Engineer: The target is a DUF427 domain-containing protein: MTNTAVLDAPGIATNGLVHLERHEGRVEVWSGAERIASSTRVIELHEVDVPVRLYFPREDVALARLRPIDGTTFCPFKGVASDYWALGSSADDAPVAWSYPEPISAFAPIGGHIAFYDALDIRPVAERA

The starting antibody Fv, numbered sequentially along each chain, is: VH: QVQLQQSGPELVRPGASVKMSCKASGYPISVYFIHWVKQRPGQALEWIGMISAYLDIITLNQKFRGKATLNVDKSSNTAYMQLSSLTSEDSAVYYCARVQDEKMYWGQGTTLTVSS VL: DIQMTQSPASLSASVGETVTITCRASENVWFFLTWYQQKQGKSPQLLVYNADKLLEGVPSRFSGSGSGTQFSLKINSLQPEDFGGYFCQHNKTFPFTFGGGTKLEVK

Here is the predicted structure of the unmutated complex.
Amino acid sequence: MTNTAVLDAPGIATNGLVHLERHEGRVEVWSGAERIASSTRVIELHEVDVPVRLYFPREDVALARLRPIDGTTFCPFKGVASDYWALGSSADDAPVAWSYPEPISAFAPIGGHIAFYDALDIRPVAERA
Amino acid sequence: QVQLQQSGPELVRPGASVKMSCKASGYPISVYFIHWVKQRPGQALEWIGMISAYLDIITLNQKFRGKATLNVDKSSNTAYMQLSSLTSEDSAVYYCARVQDEKMYWGQGTTLTVSS
Amino acid sequence: DIQMTQSPASLSASVGETVTITCRASENVWFFLTWYQQKQGKSPQLLVYNADKLLEGVPSRFSGSGSGTQFSLKINSLQPEDFGGYFCQHNKTFPFTFGGGTKLEVK
């Protein structure tokens, strides 16, 4: 078994400039005292000169605590249909989470995974010695 | 560092077509959406459209349908934009840009002058 | 299309002053708003993305704020290199659209 395996991004093996890794351990996402996500299957997206991004399996996210924004929203930079969620019930509430249902095939492992903006508290859970 | 190098200035006659290039260095161009933007003096910038060669996606601003055609050549790591049926209204600086981590990074621009 | 109304179109200020440039969107763009600086004859340079996130390497005297339809770029304690053009862009939906720009000139 390998819980530290590097998830290669086929077609983007660019001298190690972009790659996917499985995060070791648990990561939780919180809004105040409310837990929004908890997963041991988080994917790390590493890109040179970019902060590492954490992608959560959809089933590990408490989607009932989030409101999908009506009609599949579109990521303006990528042109690919992208899902978004907000915390509150107001139509004016900004998204706190996003997903790429059909990412570039090199990033297929993050398909349908959910990432979070820093409006939420992303907490890696330390393992006890 | 990824850089976008655009082709040099173009001077063309009305009614002609022009093809300008945007070459990426340091990274495969297909990992980015490549955007094109038009800038005329005294006017707001206009987004022309975007292309992803890897996803086979082209999205154009409705204003530029029939005017602009976008392509990518993966083997030369170069994006192209062709403008057709040129008029003086097409005289502008044209930029390509890549998006990385929700941020847009621009090439140096290509100046197009359409003159009789 | 979402229209971006930027003001002022021109602004004169002295080194050391604090200035604010504003953009209004005709529709809610949430926080999908970007600020650029553009020196004459040069390509745009990103300053602020997602309304208030400062690009790494941009001086901290720059700050963005706002959400929804009203946004501001503030430059504290102007330096000589800050004079030039500034414009906003929304990136919520296609087509992306840009503010008309602000020319910041030395008084």

Analyst: All structures and binding effects here are computed, not measured.

Engineer: What does VH Val99→Thr + Gln100→Pro + Glu102→Tyr do? Val99 grazes target Phe77, Gln100 contacts target Val50 and hydrogen-bonds to Glu47, and Glu102 hydrogen-bonds to target Tyr117.

Analyst: Computed binding goes up sharply, making this the working design. The binder repositions, with VH Thr99 and Tyr102 against target Phe77. VH Pro100 keeps the Val50 contact and makes a backbone hydrogen bond to target Lys78. VH Gly26 and Tyr32 gain hydrogen bonds to target Asn15 and Glu47, respectively. Proline may stiffen CDR-H3 in a useful shape, but the three substitutions share the credit.

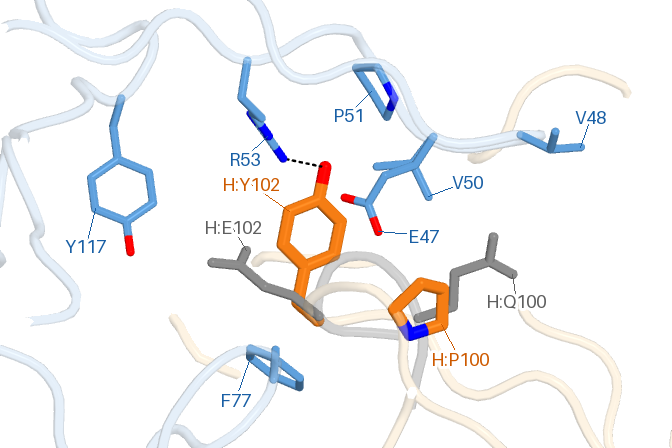
VH Gln100→Pro + Glu102→Tyr near target Glu47, Val50, Phe77 and Tyr117, with old side chains gray, new ones orange and target residues blue. In every panel, a dashed line is a polar contact in that particular model; the description keeps to bonds found in a majority of the models.

Engineer: And VH Thr99→Phe + VL Phe96→Leu? These CDR3 residues touch target Phe77 and Pro76, respectively.

Analyst: The pair is predicted to be beneficial and is carried forward. VH Phe99 covers both Pro76 and Phe77, VL Leu96 meets target Phe74, and VH His35 gains contact with Pro76. A larger side chain on VH and a smaller one on VL may fit this hydrophobic loop better.

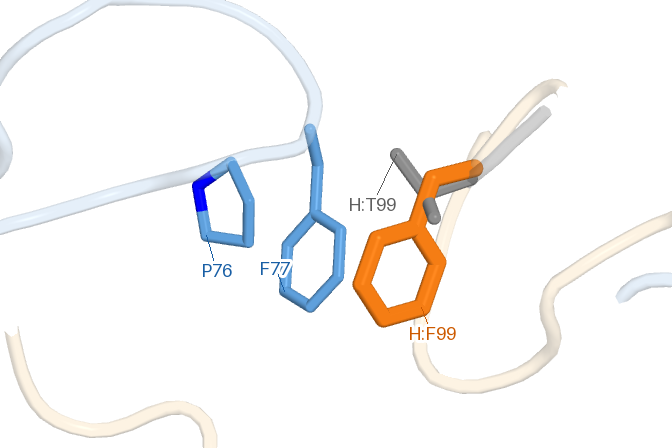
VH Thr99→Phe beside target Pro76 and Phe77.

Engineer: What about VH Phe33→Leu + VH Tyr102→Lys + VL Thr93→Asn? Phe33 spans target Pro76 through Gly79 and Ile104. Tyr102 now rests on target Pro51, and Thr93 on target Phe74.

Analyst: The calculation strongly disfavors it and yields no reliable complex, so there are no new contacts to read. Losing the broadly engaged VH Phe33 ring is a plausible cause, though either other substitution could contribute.

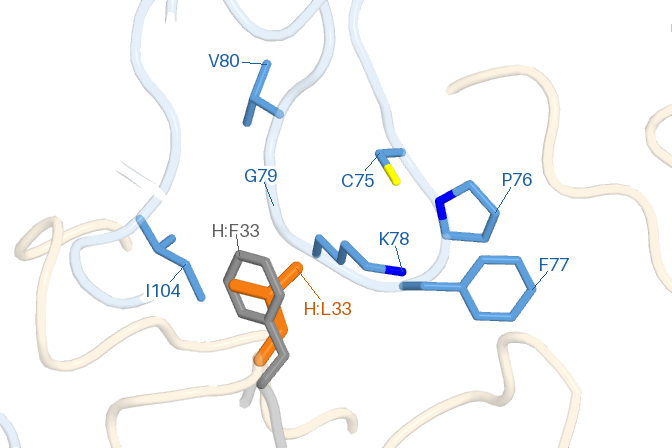
VH Phe33→Leu with target Pro76, Phe77, Lys78 and Ile104.

Engineer: How does VH Tyr54→Arg + VL Leu96→Pro fare? Tyr54, in CDR-H2, lies against target Ile12, Ile104 and Ser105, and Leu96 against target Phe74.

Analyst: It is predicted to be highly deleterious, again without a dependable binding arrangement. Arginine would bring charge to a largely nonpolar patch, and proline could distort CDR-L3.

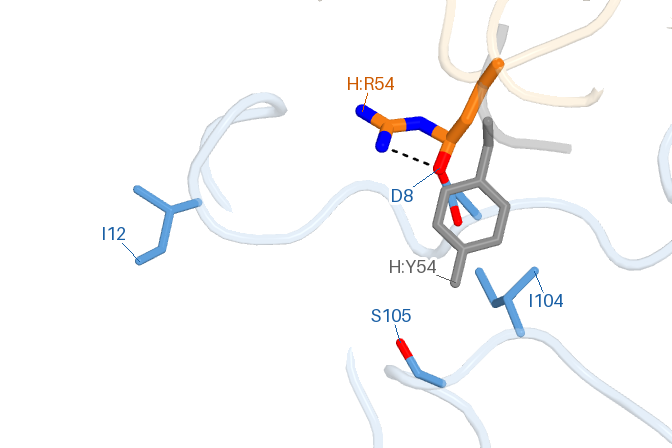
VH Tyr54→Arg near target Ile12, Ile104 and Ser105.

Engineer: Consider VH Pro100→Gln + Tyr102→Leu. Pro100 has its contact with target Val50 and backbone bond to Lys78, while Tyr102 touches target Pro51.

Analyst: Computed binding goes down steeply. The binder moves, leaving VH Gln100 only brushing target Val48 and Phe77, and VH Leu102 on Phe77. The Lys78 bond disappears, as do backbone bonds from VH Gly26 and Val31 to target Asn15 and Ser105. This suggests that CDR-H3 helps position CDR-H1.

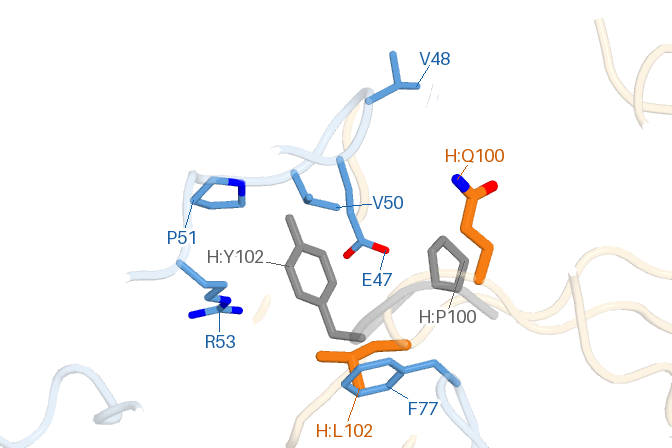
VH Pro100→Gln + Tyr102→Leu near target Val48, Val50, Pro51 and Phe77.

Engineer: Suppose Tyr102 stays, in VH Pro100→Gln + VL Asn91→Asp. Asn91, in CDR-L3, only skims target Phe74 and Phe77.

Analyst: That is computed to be very unfavorable too. VL Asp91 remains marginal. VH Gln100 touches target Val50 and hydrogen-bonds to the Val48 backbone, but the bond to Lys78 and the same two CDR-H1 bonds are lost. The repeated pattern points to removing the proline, although neither variant isolates it.

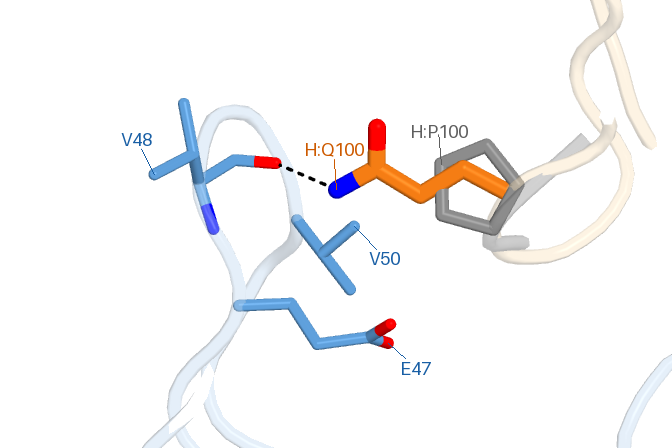
VH Pro100→Gln beside target Glu47, Val48 and Val50.

Engineer: What happens with VH Ser30→Leu + Asp101→Trp? Ser30 hardly reaches target Ser105. Asp101 touches target Val50 and forms a salt bridge with Arg53, but sits near the like-charged Glu47.

Analyst: The variant is heavily disfavored by the calculation. VH Leu30 finds no lasting partner. VH Trp101 lies against target Arg53 and Lys78 without the salt bridge, and VH Phe33 loses target Phe77. The charge pair is probably worth the nearby repulsion, and tryptophan's bulk may displace its neighbors.

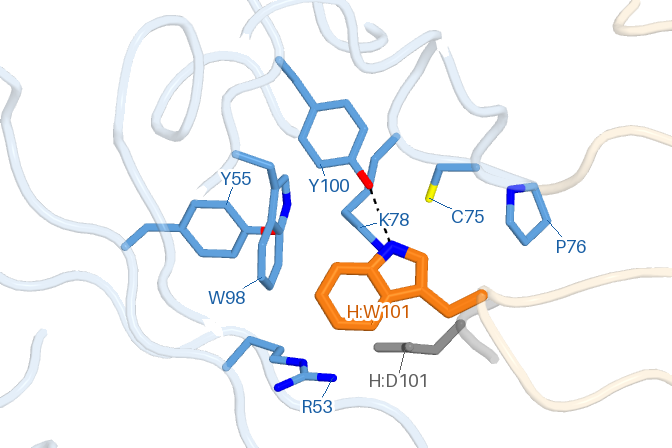
VH Asp101→Trp near target Pro76, Lys78 and Arg53.

Engineer: In CDR-H1, what of VH Gly26→Ser + Pro28→Phe? The Gly26 backbone bonds to target Asn15, and Pro28 sits against target Ala13 and Thr14.

Analyst: Computed binding goes down. Neither new residue holds on to the target, and VH Val31 and Tyr32 also lose contacts, despite a new salt bridge from VH Arg98 to target Asp49. Glycine and proline may give this loop the shape it needs to follow the target's N-terminal stretch.

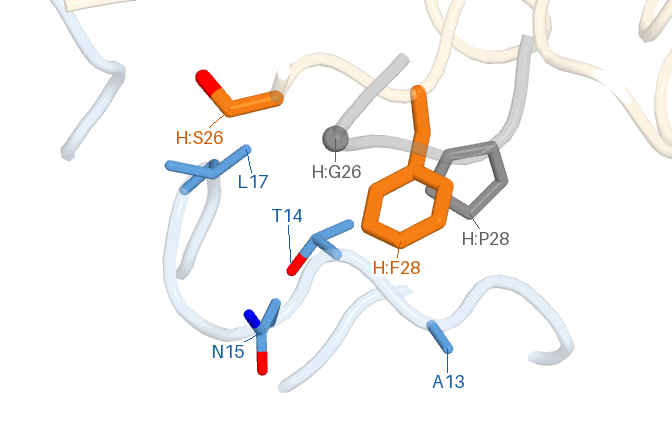
VH Gly26→Ser + Pro28→Phe along target Ala13, Thr14, Asn15 and Leu17.

Engineer: And VH Gly26→Leu + Ser52→Phe + Leu55→Tyr? Gly26 has that Asn15 bond, while in CDR-H2 Ser52 grazes target Ile104 and Leu55 rests against it.

Analyst: These are predicted to be strongly deleterious. VH Phe52 reaches Ile104, but VH Tyr55 only skims that region and VH Leu26 merely brushes target Leu17. The Asn15 bond goes, and VH Pro28 and Val31 lose target Thr14. Both Gly26 variants loosen CDR-H1, consistent with a preference for glycine there.

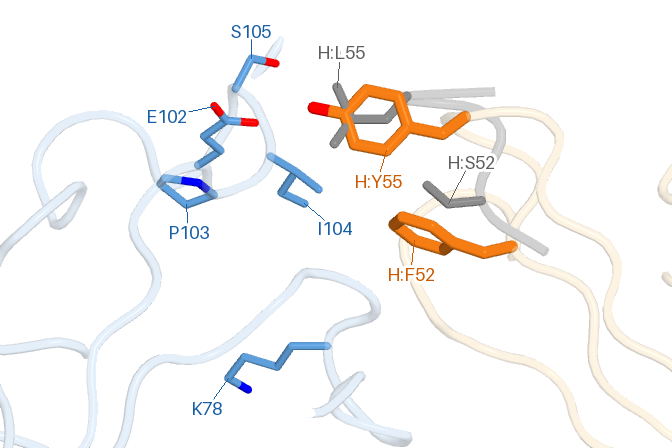
VH Ser52→Phe + Leu55→Tyr near target Pro103, Ile104 and Ser105.

Engineer: How about VH Pro100→Ile + VL Leu96→Asn? Pro100 engages target Val50 and Lys78, and Leu96 target Phe74.

Analyst: The calculation disfavors this by a wide margin. VH Ile100 keeps Val50 but not the Lys78 bond, and the polar VL Asn96 has no stable contact. The binder settles differently, with VH Tyr102 gaining target Tyr117 while CDR-H1 loses target Ala13 through Asn15. Hydrophobicity alone apparently does not replace proline, though the lost leucine may also matter.

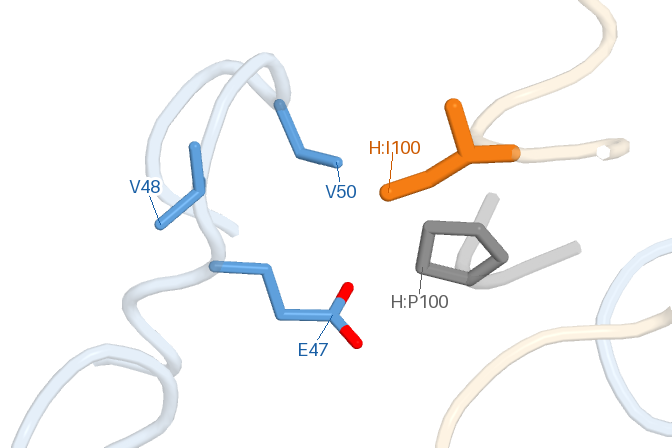
VH Pro100→Ile beside target Glu47, Val48 and Val50.

Engineer: What comes of VH Phe33→Lys + VL Phe31→Met? Phe33 covers target Pro76 through Gly79 and Ile104. Phe31, in CDR-L1, touches target Ala94, Pro95 and Tyr117.

Analyst: It is computed to be severely unfavorable, and no trustworthy complex emerges. Two aromatic contact surfaces go at once, and lysine would probably be ill suited to a mostly nonpolar site.

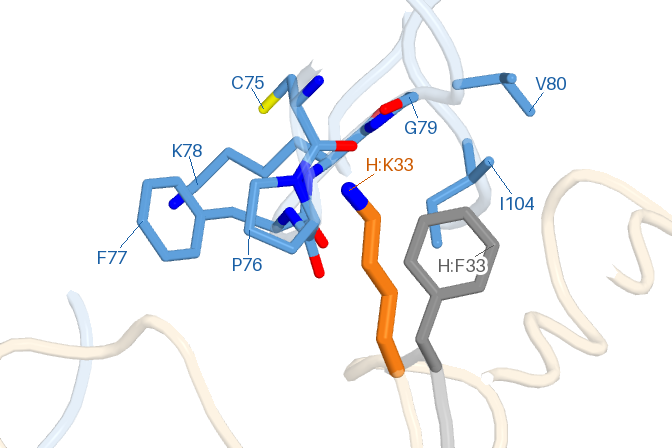
VH Phe33→Lys, laid onto the earlier design's pose, with target Pro76, Phe77, Lys78 and Ile104.

Engineer: Take VH Tyr102→Glu + VL Asn91→Gly. Tyr102 contacts target Pro51, and Asn91 lightly touches target Phe74 and Phe77.

Analyst: The predicted effect is deleterious. VH Glu102 gains a salt bridge with target Arg53 and touches Phe77, while VL Gly91 stays peripheral. However, VH Pro100 loses its bond to target Lys78, and VH Tyr105 its bond to the target Asp49 backbone. The added charge pair seems not to repay those losses.

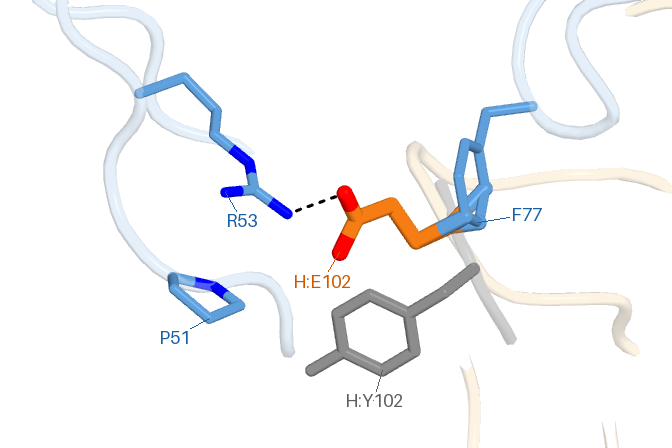
VH Tyr102→Glu near target Pro51, Arg53 and Phe77.

Engineer: What about VH Phe33→Tyr + VL Asn28→Ser? Phe33 lies along the target's Pro76 loop, and Asn28, in CDR-L1, hydrogen-bonds to the backbone of target Asp92.

Analyst: Computed binding goes down drastically, with no credible placement of the binder. The site may lack room for even a hydroxyl, and serine may be too short to reach Asp92. All three VH Phe33 replacements share this result, though each comes with other substitutions.

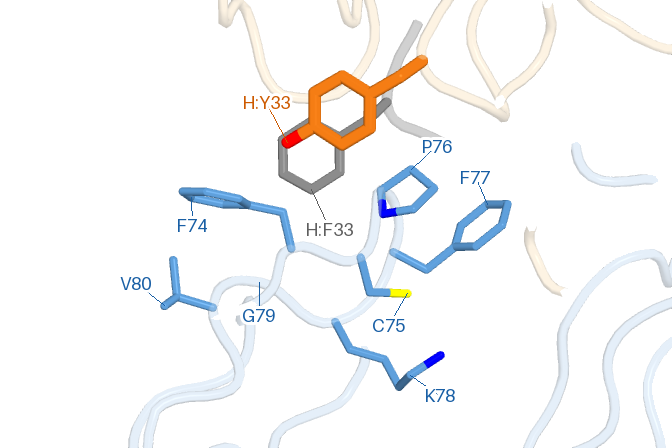
VH Phe33→Tyr with target Pro76, Phe77, Lys78 and Gly79.

Engineer: And VL Thr93→Lys + Phe94→Gln? Both CDR-L3 residues sit against target Phe74.

Analyst: This variant is favored by the calculation and becomes the working design. VL Gln94 still rests on Phe74, while VL Lys93 only grazes it. The contacts do not explain the gain, but an aromatic ring appears dispensable at VL 94.

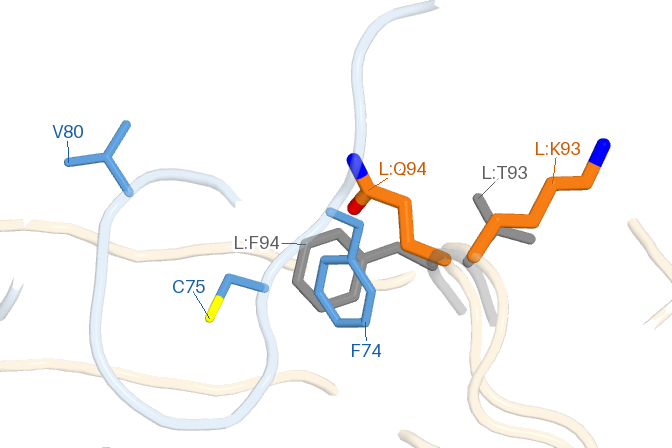
VL Thr93→Lys + Phe94→Gln near target Phe74, Cys75 and Val80.

Engineer: How does VH Tyr32→His + VH Phe99→Tyr + VL Phe31→Ile do? Tyr32 touches target Leu17 and Phe107 and hydrogen-bonds to Glu47. Phe99 covers target Pro76 and Phe77, and Phe31 meets target Ala94, Pro95 and Tyr117.

Analyst: A large unfavorable change is computed. The binder shifts, and VH His32 only brushes target Val48. VH Tyr99 loses Pro76, and VL Ile31 loses Tyr117. Each new residue covers less of the target, so the cost may be shared.

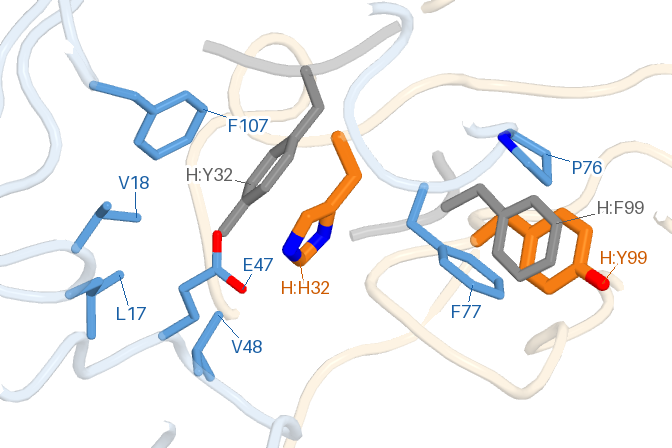
VH Tyr32→His + Phe99→Tyr near target Leu17, Glu47, Pro76, Phe77 and Phe107.

Engineer: What about VH Tyr32→Leu + Tyr54→Leu? Tyr32 links target Leu17, Phe107 and Glu47, and Tyr54 touches target Ile12, Ile104 and Ser105.

Analyst: The calculation disfavors it. In a rearranged complex, VH Leu54 reaches target Val18 and Ala106 and makes a backbone bond to Ser105, but VH Leu32 has no persistent contact. VH Pro28 loses target Ala13 and Thr14, as it does with His32. Tyrosine at VH 32 likely suits its site by combining a broad ring with a hydroxyl that reaches Glu47.

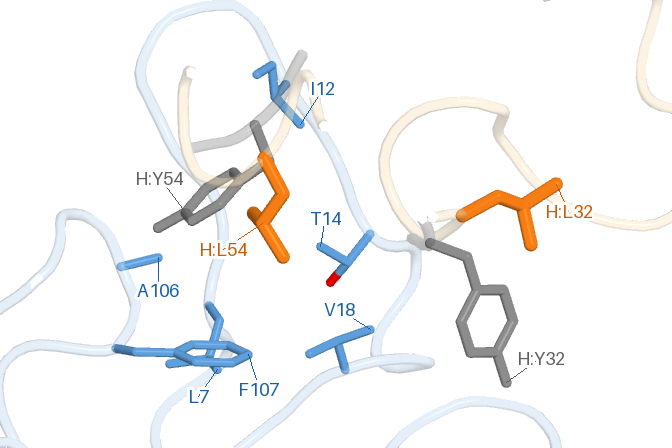
VH Tyr32→Leu + Tyr54→Leu, with the old binder laid onto the new pose, near target Ile12, Val18, Ala106 and Phe107.

Engineer: Which design comes out best overall?

Analyst: The one carrying VH Val99→Phe + Gln100→Pro + Glu102→Tyr and VL Thr93→Lys + Phe94→Gln + Phe96→Leu. Its predicted binding is far better than the starting design's, with a confidently modelled interface.

Its sequence is: VH: QVQLQQSGPELVRPGASVKMSCKASGYPISVYFIHWVKQRPGQALEWIGMISAYLDIITLNQKFRGKATLNVDKSSNTAYMQLSSLTSEDSAVYYCARFPDYKMYWGQGTTLTVSS VL: DIQMTQSPASLSASVGETVTITCRASENVWFFLTWYQQKQGKSPQLLVYNADKLLEGVPSRFSGSGSGTQFSLKINSLQPEDFGGYFCQHNKKQPLTFGGGTKLEVK

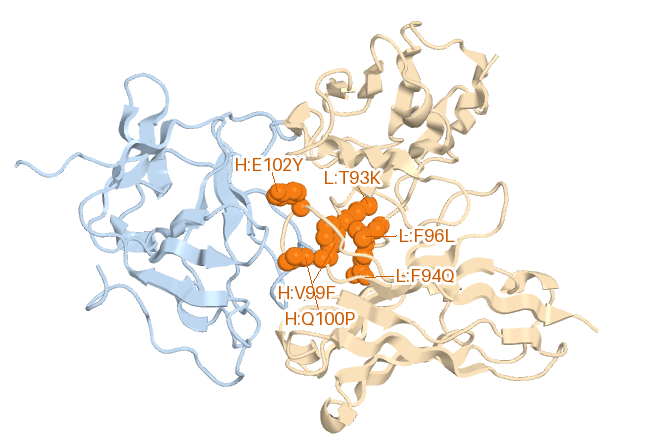
The whole final complex, with the target pale blue, the binder pale orange and side chains that differ from the start as orange spheres.

Engineer: So what does this target want from a binder?

Analyst: The predictions favor close nonpolar coverage of the target loop from Phe74 to Val80, with phenylalanine at VH 33 and 99 and leucine at VL 96. Polar residues are accommodated at VL 93 and 94. In CDR-H3, they favor VH Pro100 against target Val50, Asp101 paired with target Arg53, and Tyr102 on target Pro51.

Around that center, they favor VH Gly26 and Pro28 along target Ala13 through Asn15, VH Tyr32 bonded to target Glu47, VH Tyr54 against target Ile12 and Ile104, and VL Phe31 over target Pro95 and Tyr117.

They argue against replacing VH Phe33, even with tyrosine, removing the loop-shaping glycine and prolines, putting charge into the nonpolar patches, or trading the VH Asp101 salt bridge for bulk. Since every variant combines substitutions, each single-position preference remains an inference.